Interviewer: The target is a bacterial helix-turn-helix transcriptional regulator of the ArsR family.

Target sequence: MDFDKTKNYAREAEILKALGHPVRLKIVAGLLSETCNVKKIWECLELPQATVSQHLALLKSKGIIEGHRTGVEVFYTVISDDARRIVQAVFQLSNPL

Starting minibinder: HLEEIRNSLAPDERVAFDRFLELAEAPDLSEEVEADLMLASEDFFVAVYRRMDAEGEDEEQLEEFEAILAAAREAFNDLYDRWKARQ

Backbone model:
């Protein structure tokens, strides 16, 4: 096996670390099925706002999601193709056909 | 994670963070205040994560995140003061 010593995996590793939490996986998976406002995310997770806000901020800090304010609502979308592919692969493992 | 974040904060940052936590549980926030709180908390946590993960690599970027953290702290204090005035 040849290691490509010009490759830097730091970005991929940070995405994997960010997704390596059940709450954050659930957030990204839910957002892949639809764009959600933050209140819907709180309700689905049944977690305190501060806890959900912490997870959303971590995902945003790694470039996985982006928030958009529309009036009094804040919506989130998945913007990382790598994160999308990873979560889809995890779904295949959890929901085999 | 919240306790670890709180323990990493300076005293004035911790005061603002505790005010955020109280606001986040308040049942009587307007939708506009809730949106302002959410966005300010997002900025706050992003800046804290950058500080906690920083190994002293890029001082200019760290200064930018410290400014974002300070602005989020001021937003928490302002939202808290406005909320308390209506109690």
């Amino acid at each position: 096996m040849d290691f490509d010593k010009t490759k830097n995996y730091a970005r991929e590793a940070e995405i994997l670390k960010a997704l390596g939490h059940p709450v954050r996986l659930k957030i990204v998976a839910g957002l892949l099925s639809e764009t959600c406002n933050v209140k819907k995310i709180w309700e689905c997770l049944e977690l305190p706002q501060a806890t959900v806000s912490q997870h959303l901020a971590l995902l945003k800090s790694k470039g996985i999601i982006e928030g958009h304010r529309t009036g009094v609502e804040v919506f989130y979308t998945v913007i990382s193709d790598d994160a999308r592919r990873i979560v889809q692969a995890v779904f295949q493992l959890s929901n085999p056909l | 994670h919240l306790e670890e974040i709180r323990n990493s904060l300076a005293p004035d940052e911790r005061v603002a963070f505790d005010r955020f936590l109280e606001l986040a549980e308040a049942p009587d926030l307007s939708e506009e205040v809730e949106a302002d709180l959410m966005l300010a908390s997002e900025d706050f946590f992003v800046a804290v994560y950058r500080r906690m993960d920083a190994e002293g690599e890029d001082e200019e970027q760290l200064e930018e995140f410290e400014a974002i953290l300070a602005a989020a702290r001021e937003a928490f204090n302002d939202l808290y003061d406005r909320w308390k005035a209506r109690q």

Designer: All structures and binding effects here are model predictions, and experiments might show something different.

Interviewer: If E32A/E42L/D53N were made in the starting binder, would you predict stronger or weaker binding?

Designer: Much weaker, and the model cannot place the binder reliably. In the parent, E42 forms a salt bridge with target K60 and a hydrogen bond to target Y76, while D53 pairs with target K62. E32 only grazes the target. Removing acids that face lysines is a plausible cause, though the three changes cannot be separated. The starting binder remains the parent.

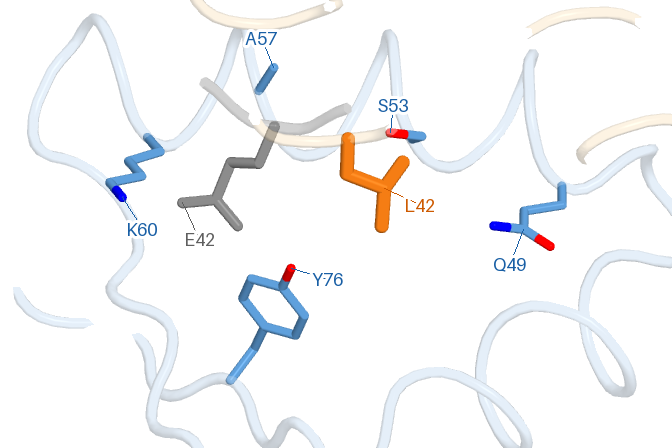
E42L laid onto the parent's pose near target K60 and Y76, with the old side chain gray, the new one orange and target residues blue. Dashes in these pictures mark polar contacts in a single prediction; only those that persist from model to model count as bonds in the text.

Interviewer: Is E31Y/A35W/M38L predicted to strengthen or weaken binding?

Designer: Predicted to weaken it. Y31 adds a hydrogen bond to target E73, and W35 spreads beyond target V72 to neighbors including V38, K39 and V74. But L38 loses methionine's contact with target S53, and farther along helix 3, Y49 loses its bond to the backbone of target Q54. The added bulk may disturb how the helix sits.

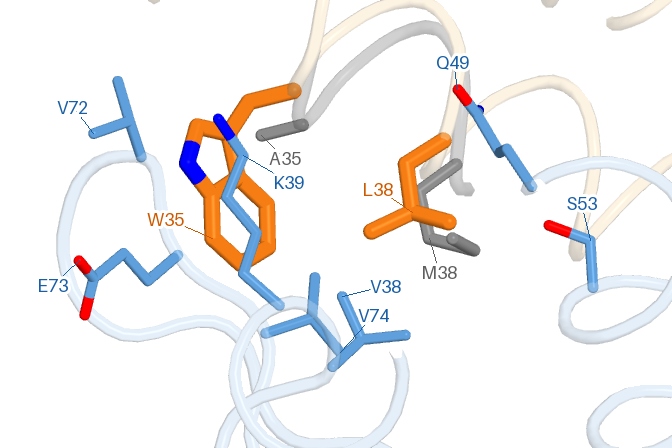
A35W and M38L near target V38, K39, S53, V72 and V74.

Interviewer: Is binding preserved in the F20L/E34D design?

Designer: No, predicted binding is reduced, with no dependable pose. The parent's F20 rests against target A50, and its E34 forms a salt bridge with target K39. Both replacements keep the general chemistry but are smaller, so lost reach could be the trouble.

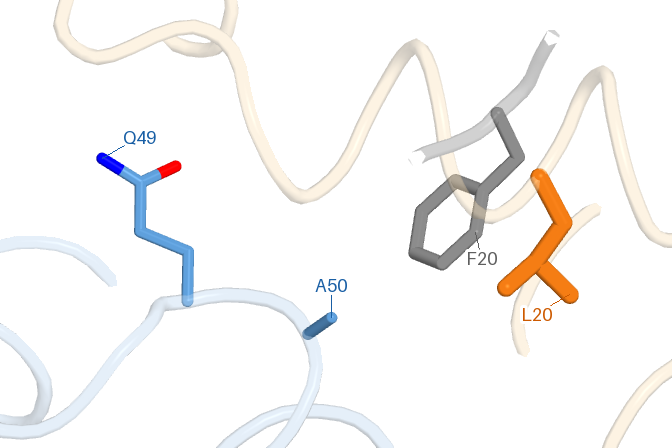
F20L near target Q49 and A50.

Interviewer: Judge L21A/F45Y/Y49L: does predicted binding drop?

Designer: Yes, it drops. Binder position 21 is marginal either way, and Y45 keeps phenylalanine's contacts while adding a hydrogen bond to target Q54. L49, however, touches target L58 and S61 but gives up tyrosine's hydrogen bonds to Q54 and its contact with A57. That loss may outweigh the new bond.

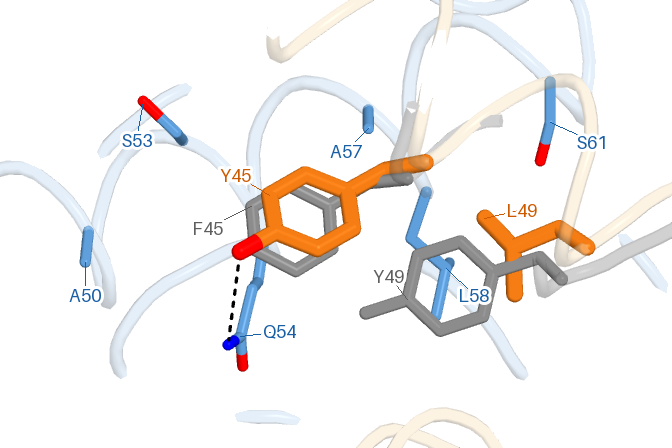
F45Y and Y49L near target Q54, A57, L58 and S61.

Interviewer: In what direction, if any, would V33A/M52R move binding?

Designer: Upward, in the prediction, so this design becomes the parent. Neither helix 3 position makes a lasting contact with the target before or after, so the contacts do not explain the gain. Alanine and arginine both suit helices, which might help indirectly.

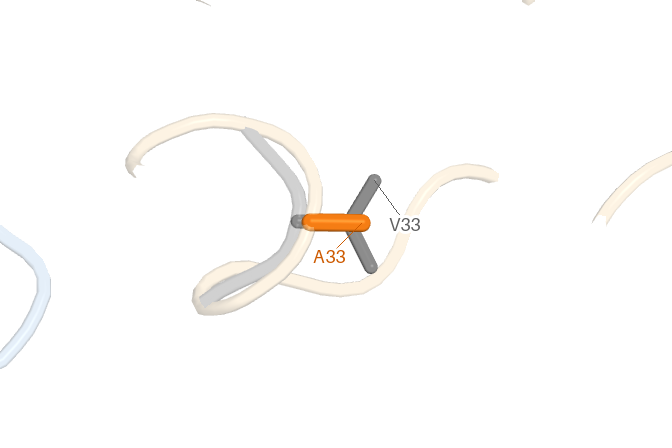
V33A, with no target residue close enough to be drawn.

Interviewer: Would I5T/S41D/R50S bind more weakly than this parent, or more strongly?

Designer: Far more weakly, the model predicts, and it finds no convincing placement. The parent's I5 leans on target Q54, S41 hydrogen-bonds to target S53, and R50 just brushes target K60 and S61. Aspartate puts a charge where a small neutral hydroxyl fits, which could be costly, but the other substitutions may contribute.

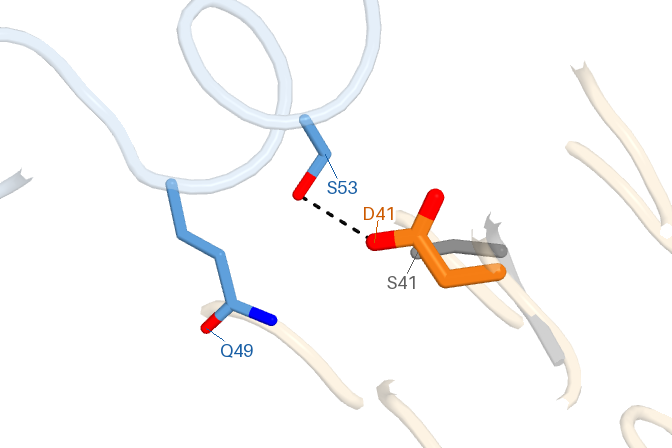
S41D near target Q49 and S53.

Interviewer: With E25R/E31A/V46L, would you call the result a stronger or weaker binder?

Designer: Weaker, as modelled. R25 loses a faint contact with target P48, while A31 still touches target V72. The clearest change is at binder position 46: valine lies against target A57, K60 and S61, whereas leucine keeps only S61. Leucine branches farther from the backbone and may fit this patch less well.

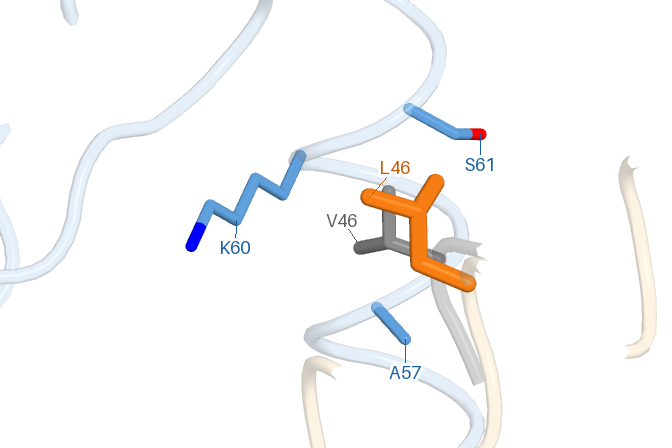
V46L near target A57, K60 and S61.

Interviewer: Is H1S/A10S/F20Y expected to strengthen or weaken binding?

Designer: Expected to strengthen it greatly, and this becomes the parent. The contacts offer little explanation. Binder position 1 stays at the fringe, position 10 has no persistent partner, and Y20 rests on target A50 just as phenylalanine does. Binder S41 even loses its hydrogen bond to target S53. No single substitution can take the credit.

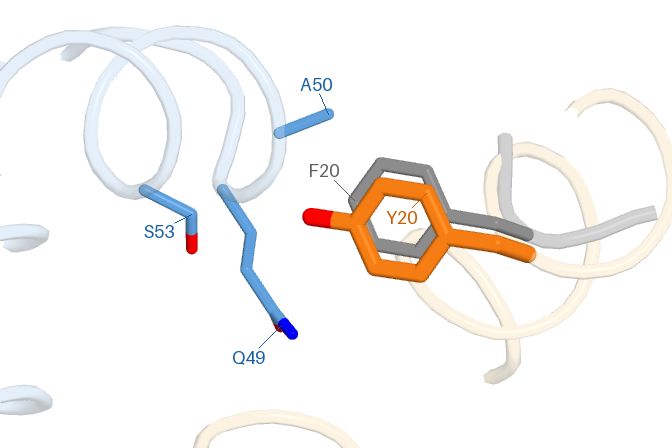
F20Y near target Q49, A50 and S53.

Interviewer: Is binding preserved with L2T/V46I?

Designer: Preserved and improved, by prediction, so both carry forward. T2 trades leucine's contacts with target A50 and Q54 for a hydrogen bond to Q54. I46, branched near the backbone like valine, retains target A57, K60 and S61. Binder S41 regains its bond to target S53 and M38 reaches target L56, although D53 loses its salt bridge to target K62.

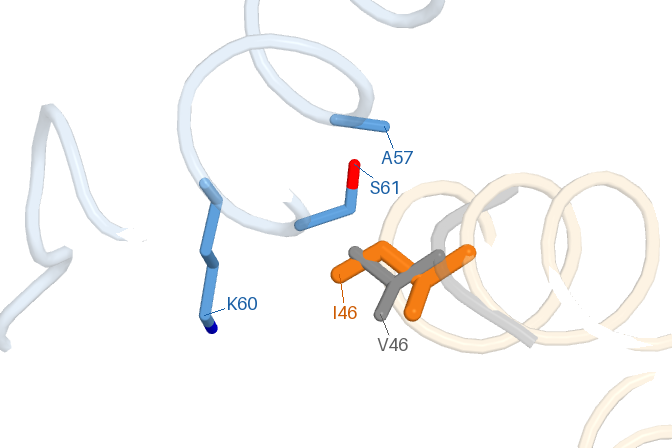
V46I near target A57, K60 and S61.

Interviewer: Judge T2L/I5L/I46V: does binding drop?

Designer: Yes, the model has it dropping. Two substitutions undo the previous step: L2 lies against target A50, T51 and Q54, and V46 keeps isoleucine's partners. L5 only skims target Q54, where I5 sits firmly. The binder's S41 bond to target S53 and M38 contact with target L56 disappear again, so the effect may be spread across the interface.

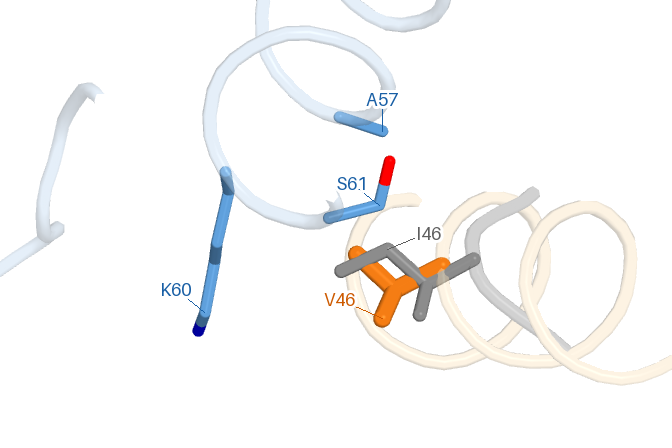
I46V near target A57, K60 and S61.

Interviewer: Which way, if any, would E32K/I46Q move predicted binding?

Designer: Sharply downward. K32 places a positive charge near target R69, where the parent has a lightly touching glutamate. Q46 keeps target K60 and S61 but loses A57, a small nonpolar surface that probably suits isoleucine better than an amide. Repulsion and poorer packing could both contribute.

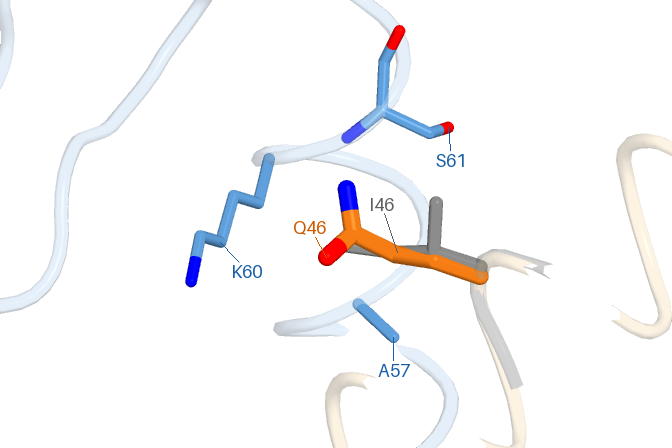
I46Q near target A57, K60 and S61.

Interviewer: Would T2L/I46V/A47L bind more weakly than the parent, or more strongly?

Designer: More strongly, the model predicts, making it the new parent. L2 gives up threonine's bond to target Q54, V46 touches target A57 and K60, and position 47 has no stable target contact as alanine or leucine. Elsewhere, binder Y20 leaves target A50 to hydrogen-bond with Q49, and M38 gains target W42 and Q49. The same two reversions fare worse alongside I5L, so L47 may help by adjusting the helices, but that is an inference.

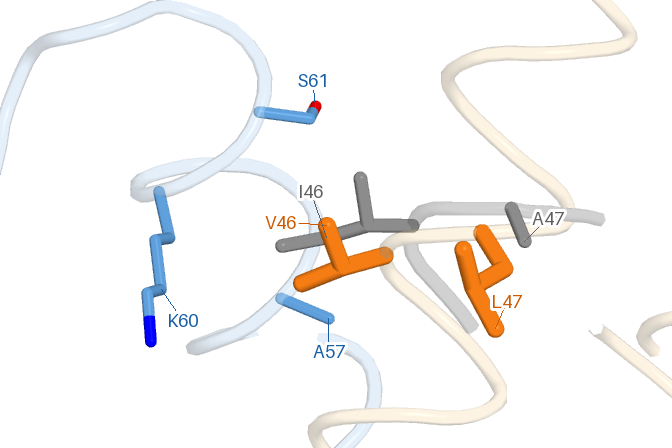
I46V and A47L near target A57, K60 and S61.

Interviewer: If Y20N/N77D were made, would you predict a stronger or weaker binder?

Designer: A much weaker one, in a shifted pose. N20 loses tyrosine's packing and hydrogen bond with target Q49. In helix 4, the parent's N77 hydrogen-bonds to target T51 and the backbone of Q49 and A50, while D77 holds no lasting contact. Aspartate cannot donate hydrogen bonds as asparagine does, which may matter here, as may the missing ring.

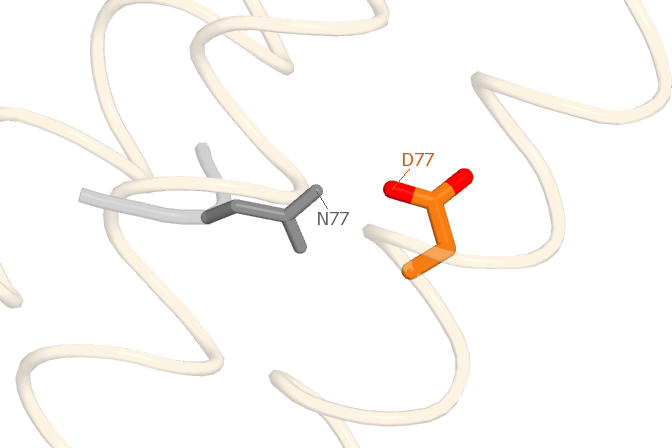
N77D, with the old binder laid onto the new pose and no target residue close enough to be drawn.

Interviewer: Is L39F/F76T predicted to strengthen or weaken binding?

Designer: Predicted to weaken it severely. The parent's L39 lies against target R69 and V74, but phenylalanine keeps only V74. T76 scarcely reaches target A50, which F76 covers, and binder F45 also loses target A50 and S53. One side chain may be too bulky and the other too small.

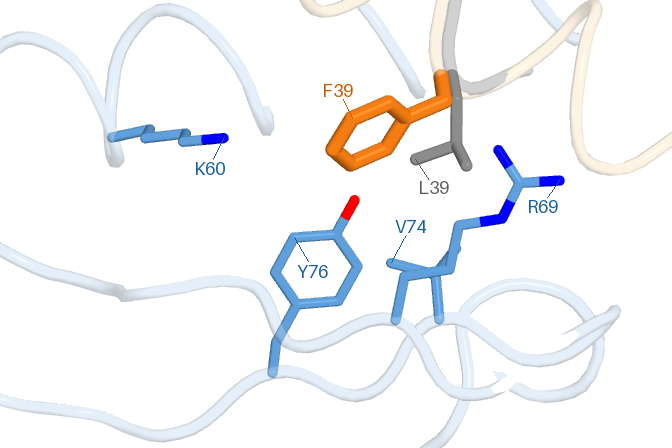
L39F near target K60, R69, V74 and Y76.

Interviewer: Is binding preserved in the E31R/D53S design?

Designer: Yes, predicted binding is essentially preserved, and the parent stays. R31 replaces a salt bridge to target K39 with a like-charge encounter, though it also touches target V72. S53 swaps a salt bridge to target K62 for a hydrogen bond, and binder R52 no longer sits close to that lysine. These charge pairs seem dispensable, or the changes offset each other.

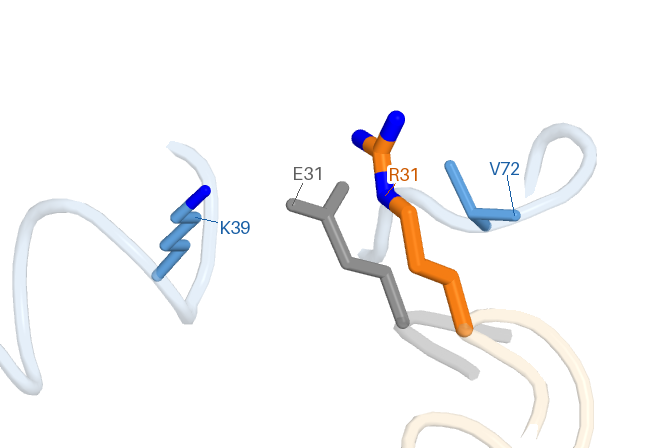
E31R near target K39 and V72.

Interviewer: Judge E34W/R73Q: does predicted binding drop?

Designer: No, it holds steady, so the parent is unchanged. W34 extends glutamate's contact with target W42 to V38 and K39, but binder M38 loses V38 and W42, suggesting an exchange of packing. Q73 keeps arginine's hydrogen bond to target Q54 and adds one to T51, so a neutral polar side chain appears adequate there.

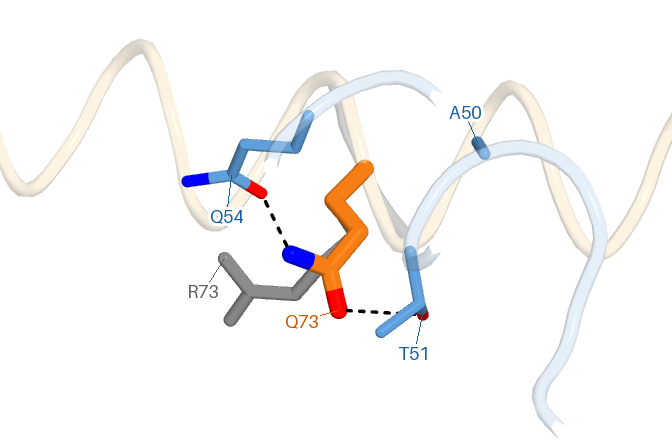
R73Q near target A50, T51 and Q54.

Interviewer: In what direction, if any, would M38D/L39V/F45L move binding?

Designer: Steeply downward in the prediction, with no trustworthy pose. The parent's M38 lies against target V38, W42 and Q49, L39 against R69 and V74, and F45 across A50, S53, Q54 and A57. Shrinking all three and making one charged probably strips away the main hydrophobic face of helix 3.

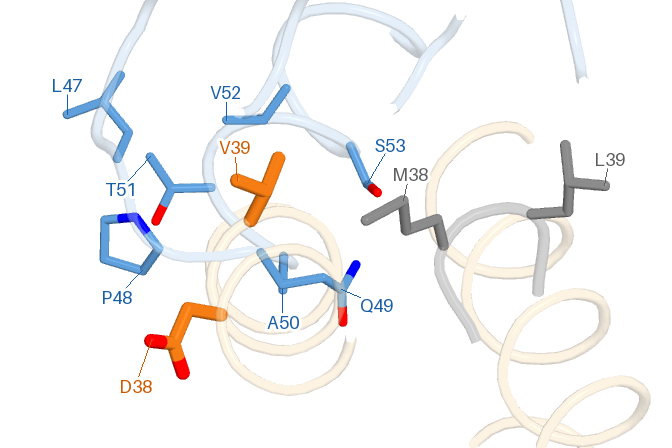
M38D and L39V laid onto the parent's pose near target Q49, A50 and S53.

Interviewer: Would E34Q/R73L bind more weakly than the parent, or more strongly?

Designer: Much more weakly, according to the model, and the pose moves. Q34 hardly meets target W42, while L73 loses arginine's contact with target T51 and its hydrogen bond to Q54. Binder Y20 and M38 also lose their hold on target Q49. Since glutamine is tolerated at 73, hydrogen bonding may be what counts, though E34Q could share the blame.

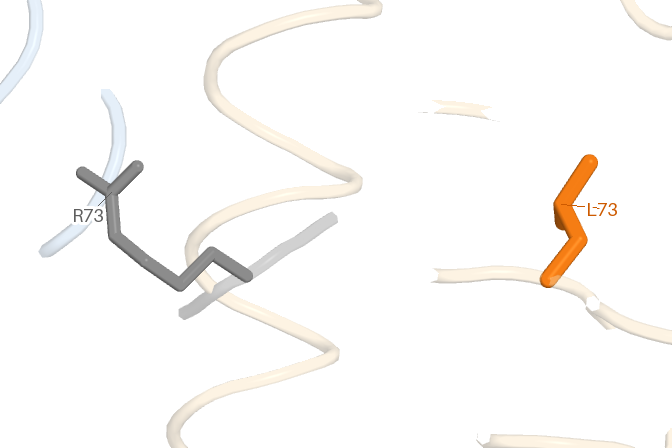
R73L, with the old binder laid onto the new pose and no target residue close enough to be drawn.

Interviewer: Which design comes out best overall?

Designer: The one produced by T2L/I46V/A47L. Its net changes from the start are H1S/A10S/F20Y/V33A/A47L/M52R, and it is predicted to bind far better, with a confidently modelled interface.

Final sequence: SLEEIRNSLSPDERVAFDRYLELAEAPDLSEEAEADLMLASEDFFVLVYRRRDAEGEDEEQLEEFEAILAAAREAFNDLYDRWKARQ

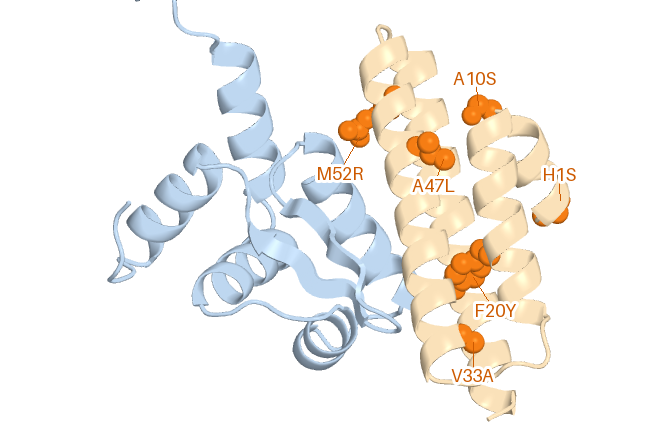
The final complex, with the target pale blue, the binder pale orange and side chains that differ from the start as orange spheres.

Interviewer: What does this target want from a binder?

Designer: The predictions favor a hydrophobic face on helix 3, bearing in mind that every substitution comes in a group. Binder M38 and L39 supply aliphatic packing, and the rings of F45 and Y49 cover the target helix around Q54 and A57. Position 46 suits valine or isoleucine. Small, polar S41 meets target Q49 and S53, while acidic D36 and E42 pair with target R69 and K60.

Around target Q49 to Q54, they favor tyrosine at binder position 20, phenylalanine at 76, asparagine at 77 and a hydrogen-bonding arginine or glutamine at 73. Binder Y80 adds aromatic contact with target W42. Positions 31, 34 and 53 look more forgiving.

They disfavor designs that shrink the hydrophobic anchors, put aspartate at binder positions 38, 41 or 77, remove the acid at 42, or bring lysine near target R69. Extra bulk at the interface brings no predicted gain by default, while several improved designs include changes at positions with no lasting target contact.